Side-chain changes in a minibinder against phenylalanyl-tRNA synthetase subunit alpha

The surface covered by this binder is a stretch of beta strands and adjoining loops on the alpha subunit of phenylalanyl-tRNA synthetase from Flavobacteriaceae. The binder, 84 residues long, pairs two of its strands with target strands and lays a helix alongside them. Every structure and every effect on binding described here is computed, not measured.

Target sequence: MKKDIQIPKVEEVYVAVVNEFNKVHQTQDWNAYIINNKDVDLDTVLIVSKGYSESKETPVMRHTLKMLPARSFAKIEFMPDELLALNNEFKITFFEGNTMFDKTYLFRKNTINKNALQTIPLMQERGVLVK

Starting binder sequence: QPPPRQVPIPESEIELRLPSGRTFRGRLTLDFDGDKARIGEFRFWPDDGDDDEDDEDYQEAFRILRRRAENYAEAYEVRFRIVR

A model of the two together, with the target as the first chain:
Amino acid sequence: MKKDIQIPKVEEVYVAVVNEFNKVHQTQDWNAYIINNKDVDLDTVLIVSKGYSESKETPVMRHTLKMLPARSFAKIEFMPDELLALNNEFKITFFEGNTMFDKTYLFRKNTINKNALQTIPLMQERGVLVK
Amino acid sequence: QPPPRQVPIPESEIELRLPSGRTFRGRLTLDFDGDKARIGEFRFWPDDGDDDEDDEDYQEAFRILRRRAENYAEAYEVRFRIVR
């Protein structure tokens, strides 16, 4: 019997790619967000993002946030059209107290588009969510 | 009951490996005044310490990493300075 550890399940924390207006450039932009829909703070949040296809990979982005408060969200990065054509992976690590959580959110290539828009927790703008 | 709020991400690091095998890094740090970012600082370096700015790999990596940093800073509608 080789069952060792139960991995804590991530609930009420999301990554969404939101479609919103950029007043400076007068464009509709796609921006990635992390959303804390819990009633507790997340500590030591690490967000690692990478885009890839069969033939190429983007640079690896590492975003660090000391704390993401309960019922809040943070803009991770702008996603230009060339990223939307790739698979986009967001690996999220955080703590609640002494418990480490991690989850990977995968947006498969070409699935971030206006036909997939839905309501996004805590936000007024619409976007694309993955479970 | 305070409304949900957006929180800034103050620091990001970008890693690029070129076909030559060389690795370059960029770090963007945003300086916040209250809720709004004022200005960023972008630091760029090769992992091997060879900072020959005329080298083709150096110039290509700088262009790529600067562009990626611009995408991040654009999320906060802020410009950044390059720190040597």
């Amino acid at each position: 019997m080789k069952k060792d550890i139960q991995i804590p399940k991530v609930e009420e924390v999301y990554v969404a790619v939101v479609n919103e207006f950029n007043k400076v450039h007068q464009t509709q932009d796609w921006n990635a967000y992390i959303i804390n829909n819990k009633d507790v703070d997340l500590d030591t949040v690490l967000i690692v993002s990478k885009g890839y296809s069969e033939s190429k990979e983007t640079p690896v982005m590492r975003h660090t946030l000391k704390m993401l408060p309960a019922r809040s969200f943070a803009k991770i990065e702008f996603m230009p059209d060339e990223l939307l054509a790739l698979n986009n992976e967001f690996k999220i690590t955080f703590f609640e107290g002494n418990t480490m959580f991690d989850k990977t959110y995968l947006f498969r290539k070409n699935t971030i588009n206006k036909n997939a828009l839905q309501t996004i927790p805590l936000m007024q703008e619409r976007g694309v969510l993955v479970k | 009951q305070p409304p949900p709020r957006q929180v800034p991400i103050p620091e990001s690091e970008i890693e690029l490996r070129l076909p030559s095998g060389r690795t370059f890094r960029g770090r963007l740090t945003l300086d916040f005044d209250g809720d709004k970012a004022r200005i960023g600082e972008f630091r760029f370096w090769p992992d091997d310490g060879d900072d020959d700015e005329d080298d083709e790999d150096y110039q290509e990596a700088f262009r790529i990493l600067r562009r990626r940093a611009e995408n991040y800073a654009e999320a906060y509608e802020v410009r950044f300075r390059i720190v040597r």

Each candidate is made from the incumbent, the best design so far, and compared with it. All changes are in the binder.

E74R gives a much higher predicted affinity than the starting design. The original glutamate, on the helix, hydrogen-bonds to target His25 but lies near the negative charge of target Asp29. Arginine forms a salt bridge with that aspartate, hydrogen-bonds to target Thr27 and rests against target His25 and Phe78. Turning repulsion into attraction probably explains much of the gain, and this candidate becomes the incumbent.

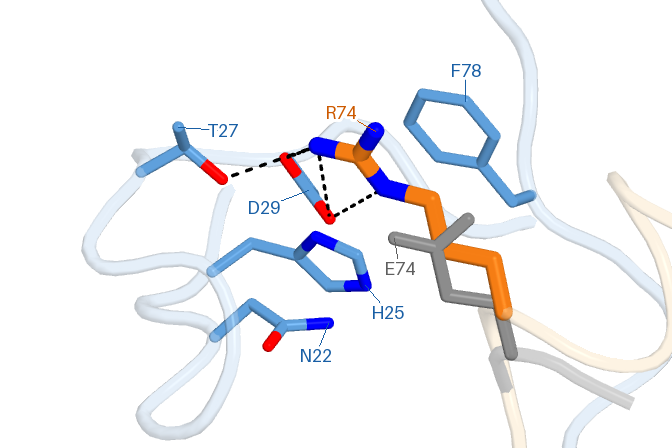
E74R, with the old side chain in gray, the new one in orange, and target residues including His25, Thr27, Asp29 and Phe78 in blue. Each close-up shows one of several predicted models, with close polar atoms joined by dashes; the discussion ignores those that don't recur across predictions.

With P4D+Q6W+E13W, the modelled interaction gets weaker. Aspartate gives up the loop proline's nonpolar contact with target Leu122, and tryptophan in the first strand keeps target Phe73 but loses target Lys75. Position 13 retains its backbone hydrogen bond to target Arg62. Either lost contact could contribute.

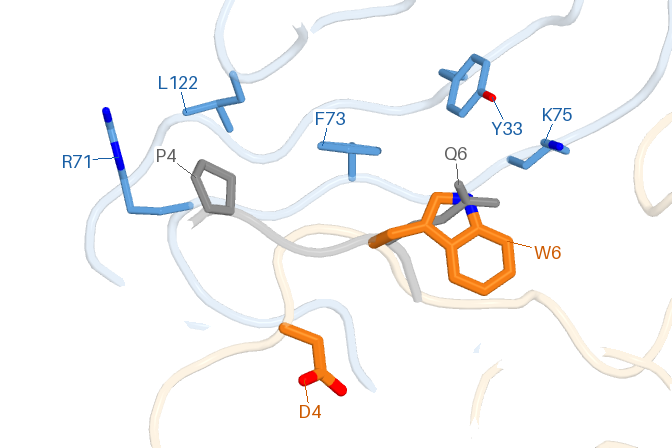
Q6W and P4D beside target Phe73, Lys75 and Leu122.

Predicted affinity is far lower for E15W+R74N+Y76E. In the incumbent, position 15 pairs with the backbone of target Val60, Arg74 bridges to target Asp29, and Tyr76 holds target Lys75. The candidate cannot be placed reliably on the target, so there are no new contacts to explain the result.

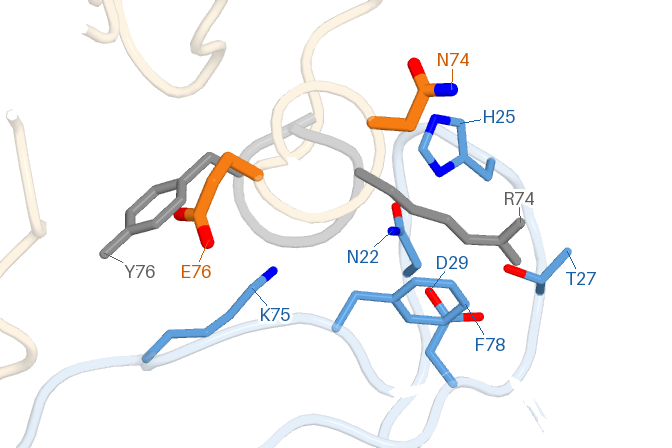
R74N and Y76E with target His25, Asp29, Lys75 and Phe78.

P4E+I9S+E77G greatly weakens the modelled interaction. Binder Ile9, in the loop between the first two strands, normally sits against target His63 and Ala74, whereas serine only grazes target Thr64 and Leu65. The first strand loses its backbone bonds to target Phe73, suggesting that the isoleucine anchors it. Positions 4 and 77 also let go of the target, so the blame may be shared.

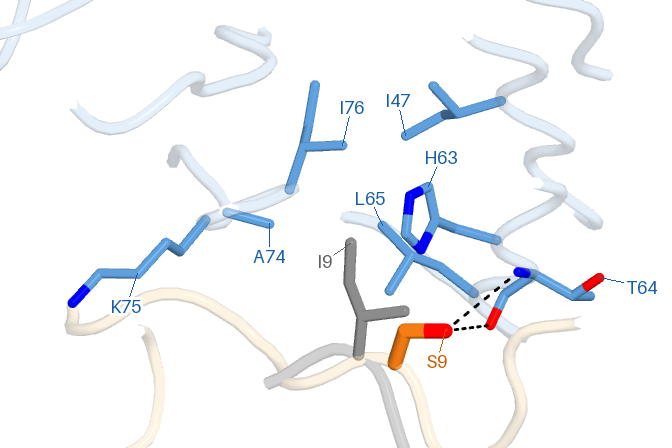
I9S among target His63, Thr64, Leu65 and Ala74.

Q6V lowers predicted affinity. Glutamine lies across target Phe73 and Lys75, while valine, like tryptophan earlier, meets only the phenylalanine. A flexible, polar side chain seems better able to reach both.

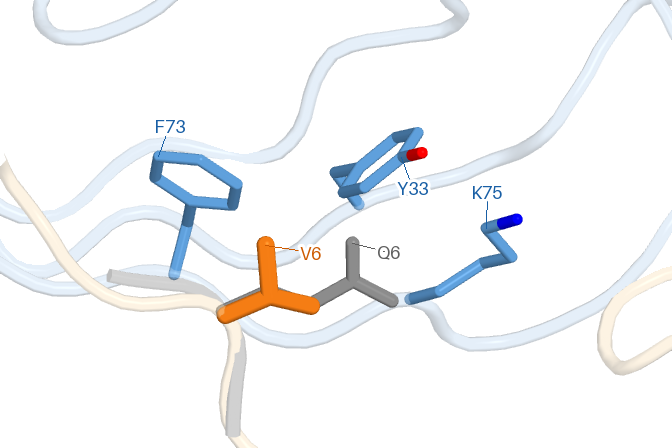
Q6V next to target Tyr33, Phe73 and Lys75.

For V7R+I9G+E77Q, the modelled interaction is much weaker. Binder Val7 nestles among target Leu65, Leu68 and Pro69, a nonpolar patch ill suited to a charge. Arginine leaves that patch, glycine cannot replace the bulk of Ile9, and backbone pairing with target Phe73 disappears again. Binder Gln77 adds a contact with target Asn22, apparently too little to compensate.

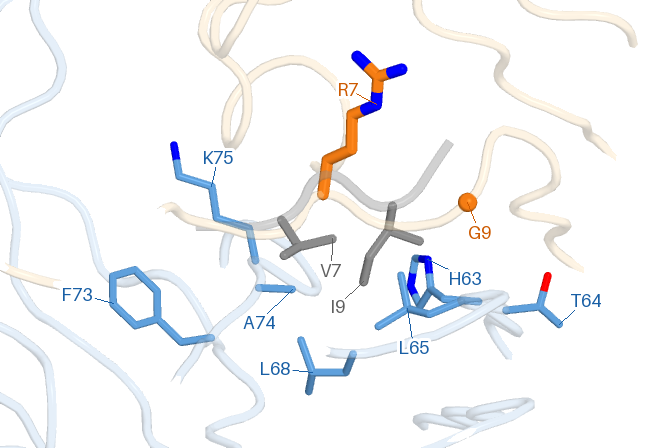
V7R and I9G with target His63, Leu65, Leu68, Phe73 and Ala74.

Predicted affinity drops with R68F. This helix arginine leans on target Met61 and forms a salt bridge with target Glu77. Phenylalanine touches target Pro59 and Met61 but cannot pair with a charge, and binder Leu65 and Tyr72 lose contacts as well. Extra nonpolar surface appears to be a poor exchange for the bridge.

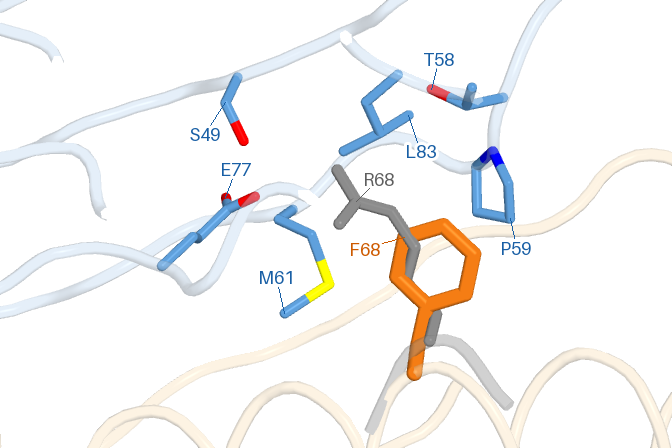
R68F near target Pro59, Met61 and Glu77.

Y76Q leaves predicted affinity about the same. Glutamine preserves the hydrogen bond from the helix end to the backbone of target Lys75, though not the tyrosine's close fit against that residue. Binder Glu77 gains a salt bridge to the same lysine, perhaps offsetting contacts lost here and nearby. The incumbent keeps its tyrosine.

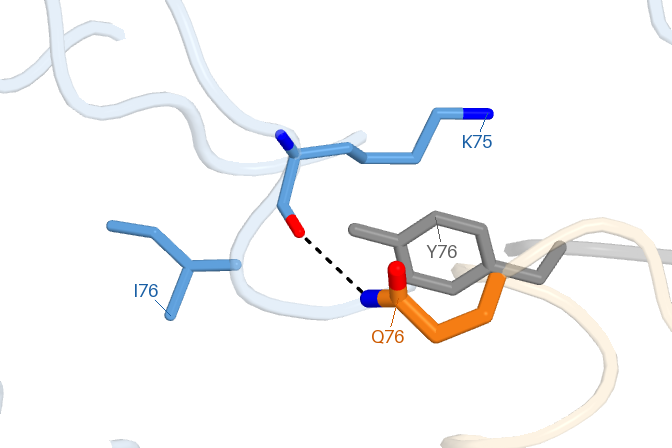
Y76Q alongside target Lys75 and Ile76.

I9K makes the modelled interaction far weaker. Lysine abandons target His63 and Ala74 and merely brushes target Thr64, while binder Pro4, Arg5 and Gln6 all lose contacts. Because the change comes alone, it supports the idea that a well-fitted hydrophobic side chain here holds the preceding strand in place.

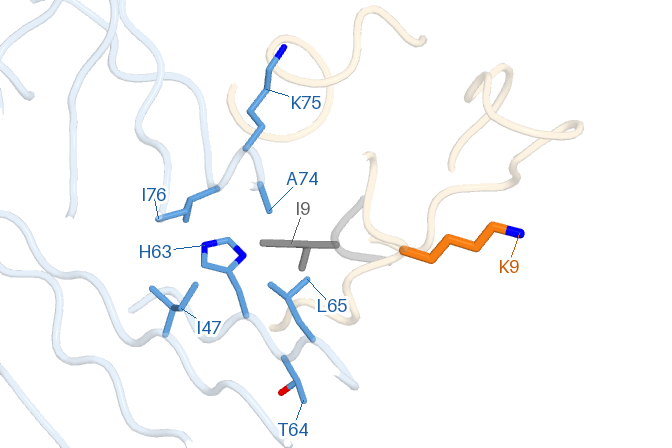
I9K among target His63, Thr64, Leu65 and Ala74.

The candidate P4Y+S12R+Y76S has a lower predicted affinity. Tyr4 still meets target Leu122, and Arg12 keeps serine's hydrogen bond to target His63 while adding others to the backbone of target Lys75 and Ile76. Ser76, however, no longer holds the target, and binder Tyr72 and Ala75 shed contacts. Losses along the helix may outweigh gains on the strand.

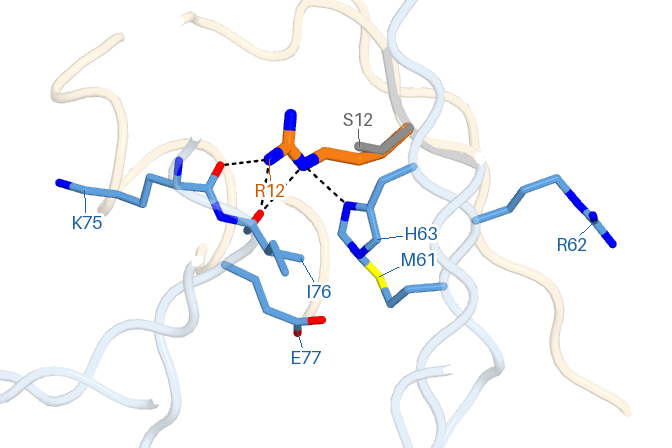
S12R with target Met61, His63, Lys75 and Ile76.

R74P sharply lowers predicted affinity. Proline touches target Phe78 and makes a backbone hydrogen bond to target His25, but the links to target Thr27 and Asp29 vanish. Neighbouring binder Ala75 also loses contacts, possibly because proline distorts the helix.

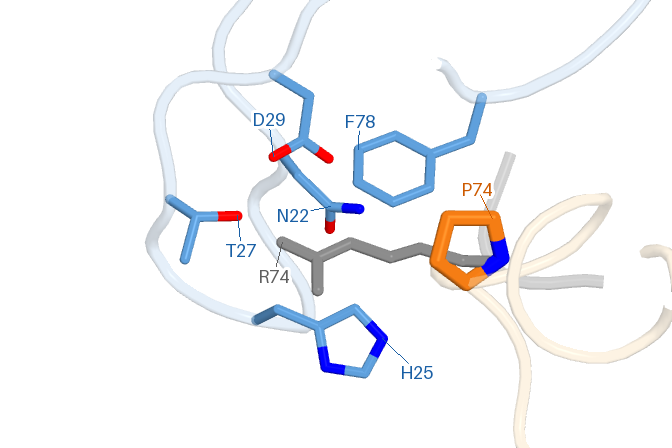
R74P facing target His25, Thr27, Asp29 and Phe78.

Under R74F, the modelled interaction gets weaker. Phenylalanine lies against target His25 and Phe78 as arginine does, but offers nothing polar to target Thr27 or Asp29. The comparison points to a contribution from arginine's charged tip.

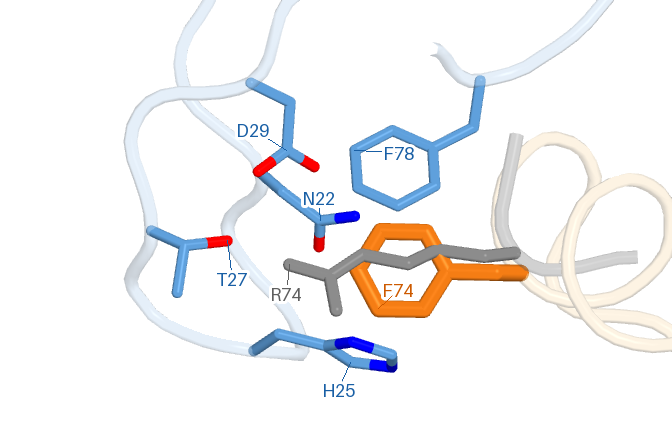
R74F beside target His25, Thr27, Asp29 and Phe78.

I14A+L65I+E77G raises predicted affinity. Alanine on the second strand still reaches target Met61, Ile65 on the helix loses leucine's contact with target Pro59, and Gly77 only skims target Val24, where glutamate had rested. These contacts do not explain the gain, and no single change can take the credit. All three join Arg74 in the new incumbent.

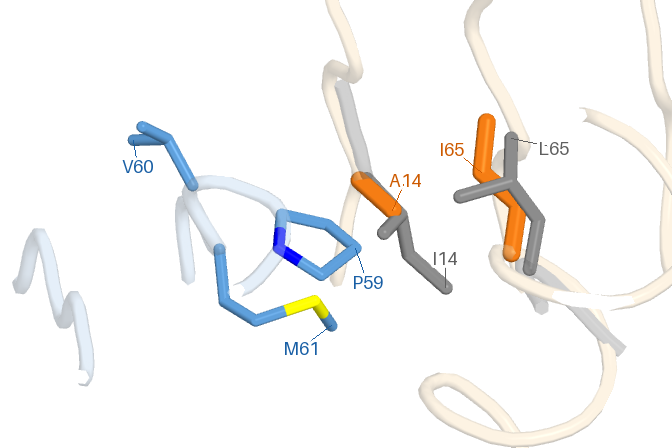
I14A and L65I near target Pro59, Val60 and Met61.

A14Y+N71V+Y76W yields a much weaker modelled interaction. Tyr14 finds no partner beyond target Met61, which alanine already touches. On the helix, Val71 loses asparagine's backbone bond to target Phe78 and its contact with target Pro80, while Trp76 loses the hydrogen bond to target Lys75. Valine's poor fit to helices and the added bulk elsewhere may both matter.

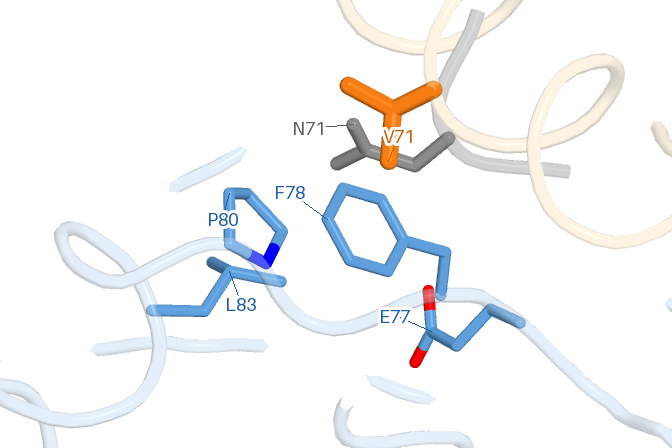
N71V with target Glu77, Phe78, Pro80 and Leu83.

Predicted affinity is lower with R74L. Leucine preserves the contacts with target His25 and Phe78 but forfeits the hydrogen bond to target Thr27 and the bridge to target Asp29. As with phenylalanine, nonpolar bulk seems to do only part of arginine's work.

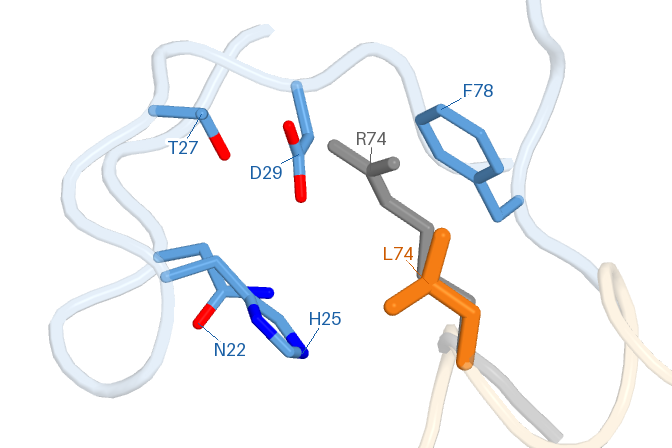
R74L next to target His25, Thr27, Asp29 and Phe78.

E15R+R68G+Y72S weakens the modelled interaction. Position 15 keeps its backbone bond to target Val60, and position 72 has only glancing contacts before and after. Gly68 removes the salt bridge to target Glu77 and most of the contact with target Pro59 and Met61. That loss is a plausible cause, consistent with R68F, although glycine and serine may also loosen the helix.

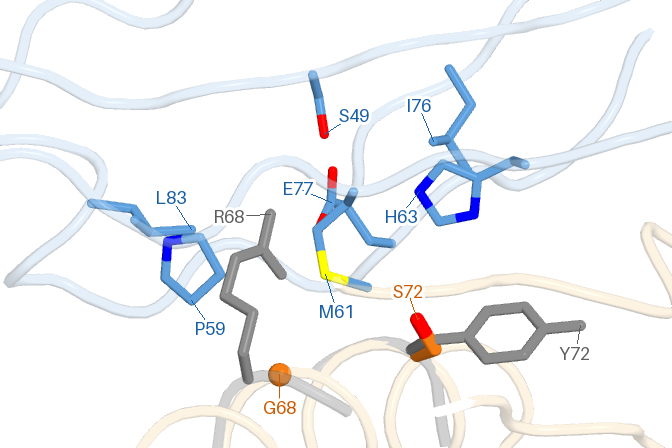
R68G and Y72S with target Pro59, Met61, His63 and Glu77.

With I9F+A14F+A75L, predicted affinity falls steeply. Phe9 newly reaches target Ile47, Thr64 and Lys75 but leaves target Ile76, Phe14 stays on target Met61, and Leu75 adds target Asn31. Meanwhile binder Asn71 loses its backbone bond to target Phe78 and its contact with target Pro80. The larger side chains may together push the helix out of position.

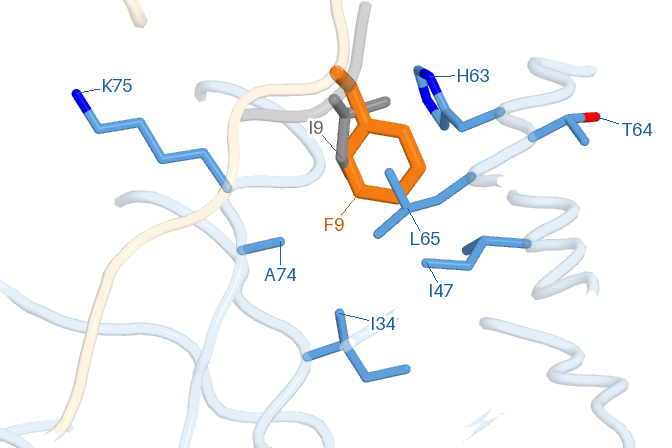
I9F among target Ile47, His63, Leu65 and Ala74.

The modelled interaction is weaker for E11D+N71E+G77S. Asp11 maintains backbone pairing with target Thr64, and Ser77 settles against target Val24. Glu71 still touches target Phe78 and Pro80 but lacks asparagine's backbone bond to the former. This is the clearest loss, though its effect is not isolated.

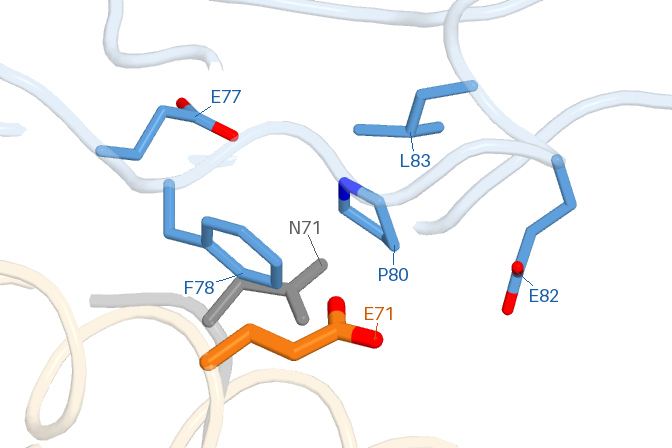
N71E beside target Glu77, Phe78, Pro80 and Glu82.

The best design of the series is I14A+L65I+E74R+E77G, with a confidently modelled interface and a much higher predicted affinity than the start.

Its sequence is: QPPPRQVPIPESEAELRLPSGRTFRGRLTLDFDGDKARIGEFRFWPDDGDDDEDDEDYQEAFRIIRRRAENYARAYGVRFRIVR

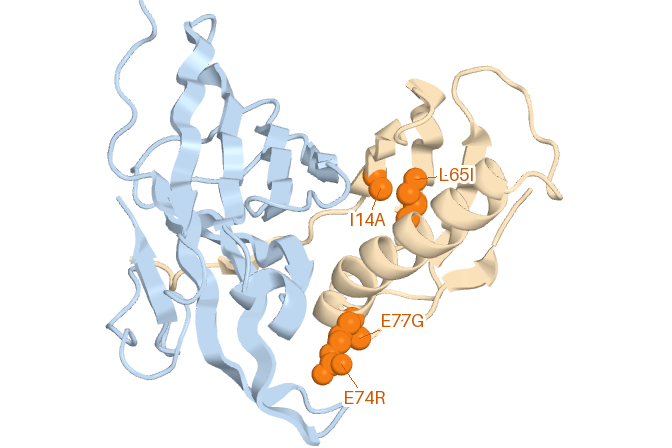
The whole final complex, with the target in pale blue, the binder in pale orange and the side chains that differ from the start as orange spheres.

Against this target, the predictions favor a binder whose strands pair with the backbone of target Phe73 and of target Val60, Arg62 and Thr64. Branched hydrophobic side chains appear to secure that pairing, with Val7 against target Leu65, Leu68 and Pro69, and Ile9 against target His63 and Ala74. Glutamine is preferred at binder position 6. On the helix, the predictions favor arginines at 74 and 68, opposite target Asp29 and Glu77 respectively, each supplying both nonpolar contact and a salt bridge. Binder position 76 accepts tyrosine or glutamine, both of which hydrogen-bond to the backbone of target Lys75.

The predictions disfavor lysine at binder position 9, phenylalanine at 68, and acidic, purely nonpolar or proline residues at 74. More tentatively, since the evidence comes from combined changes, they favor keeping Asn71 and small residues at 14 and 75, and avoiding a charge at 7 or a very small or aromatic residue at 9.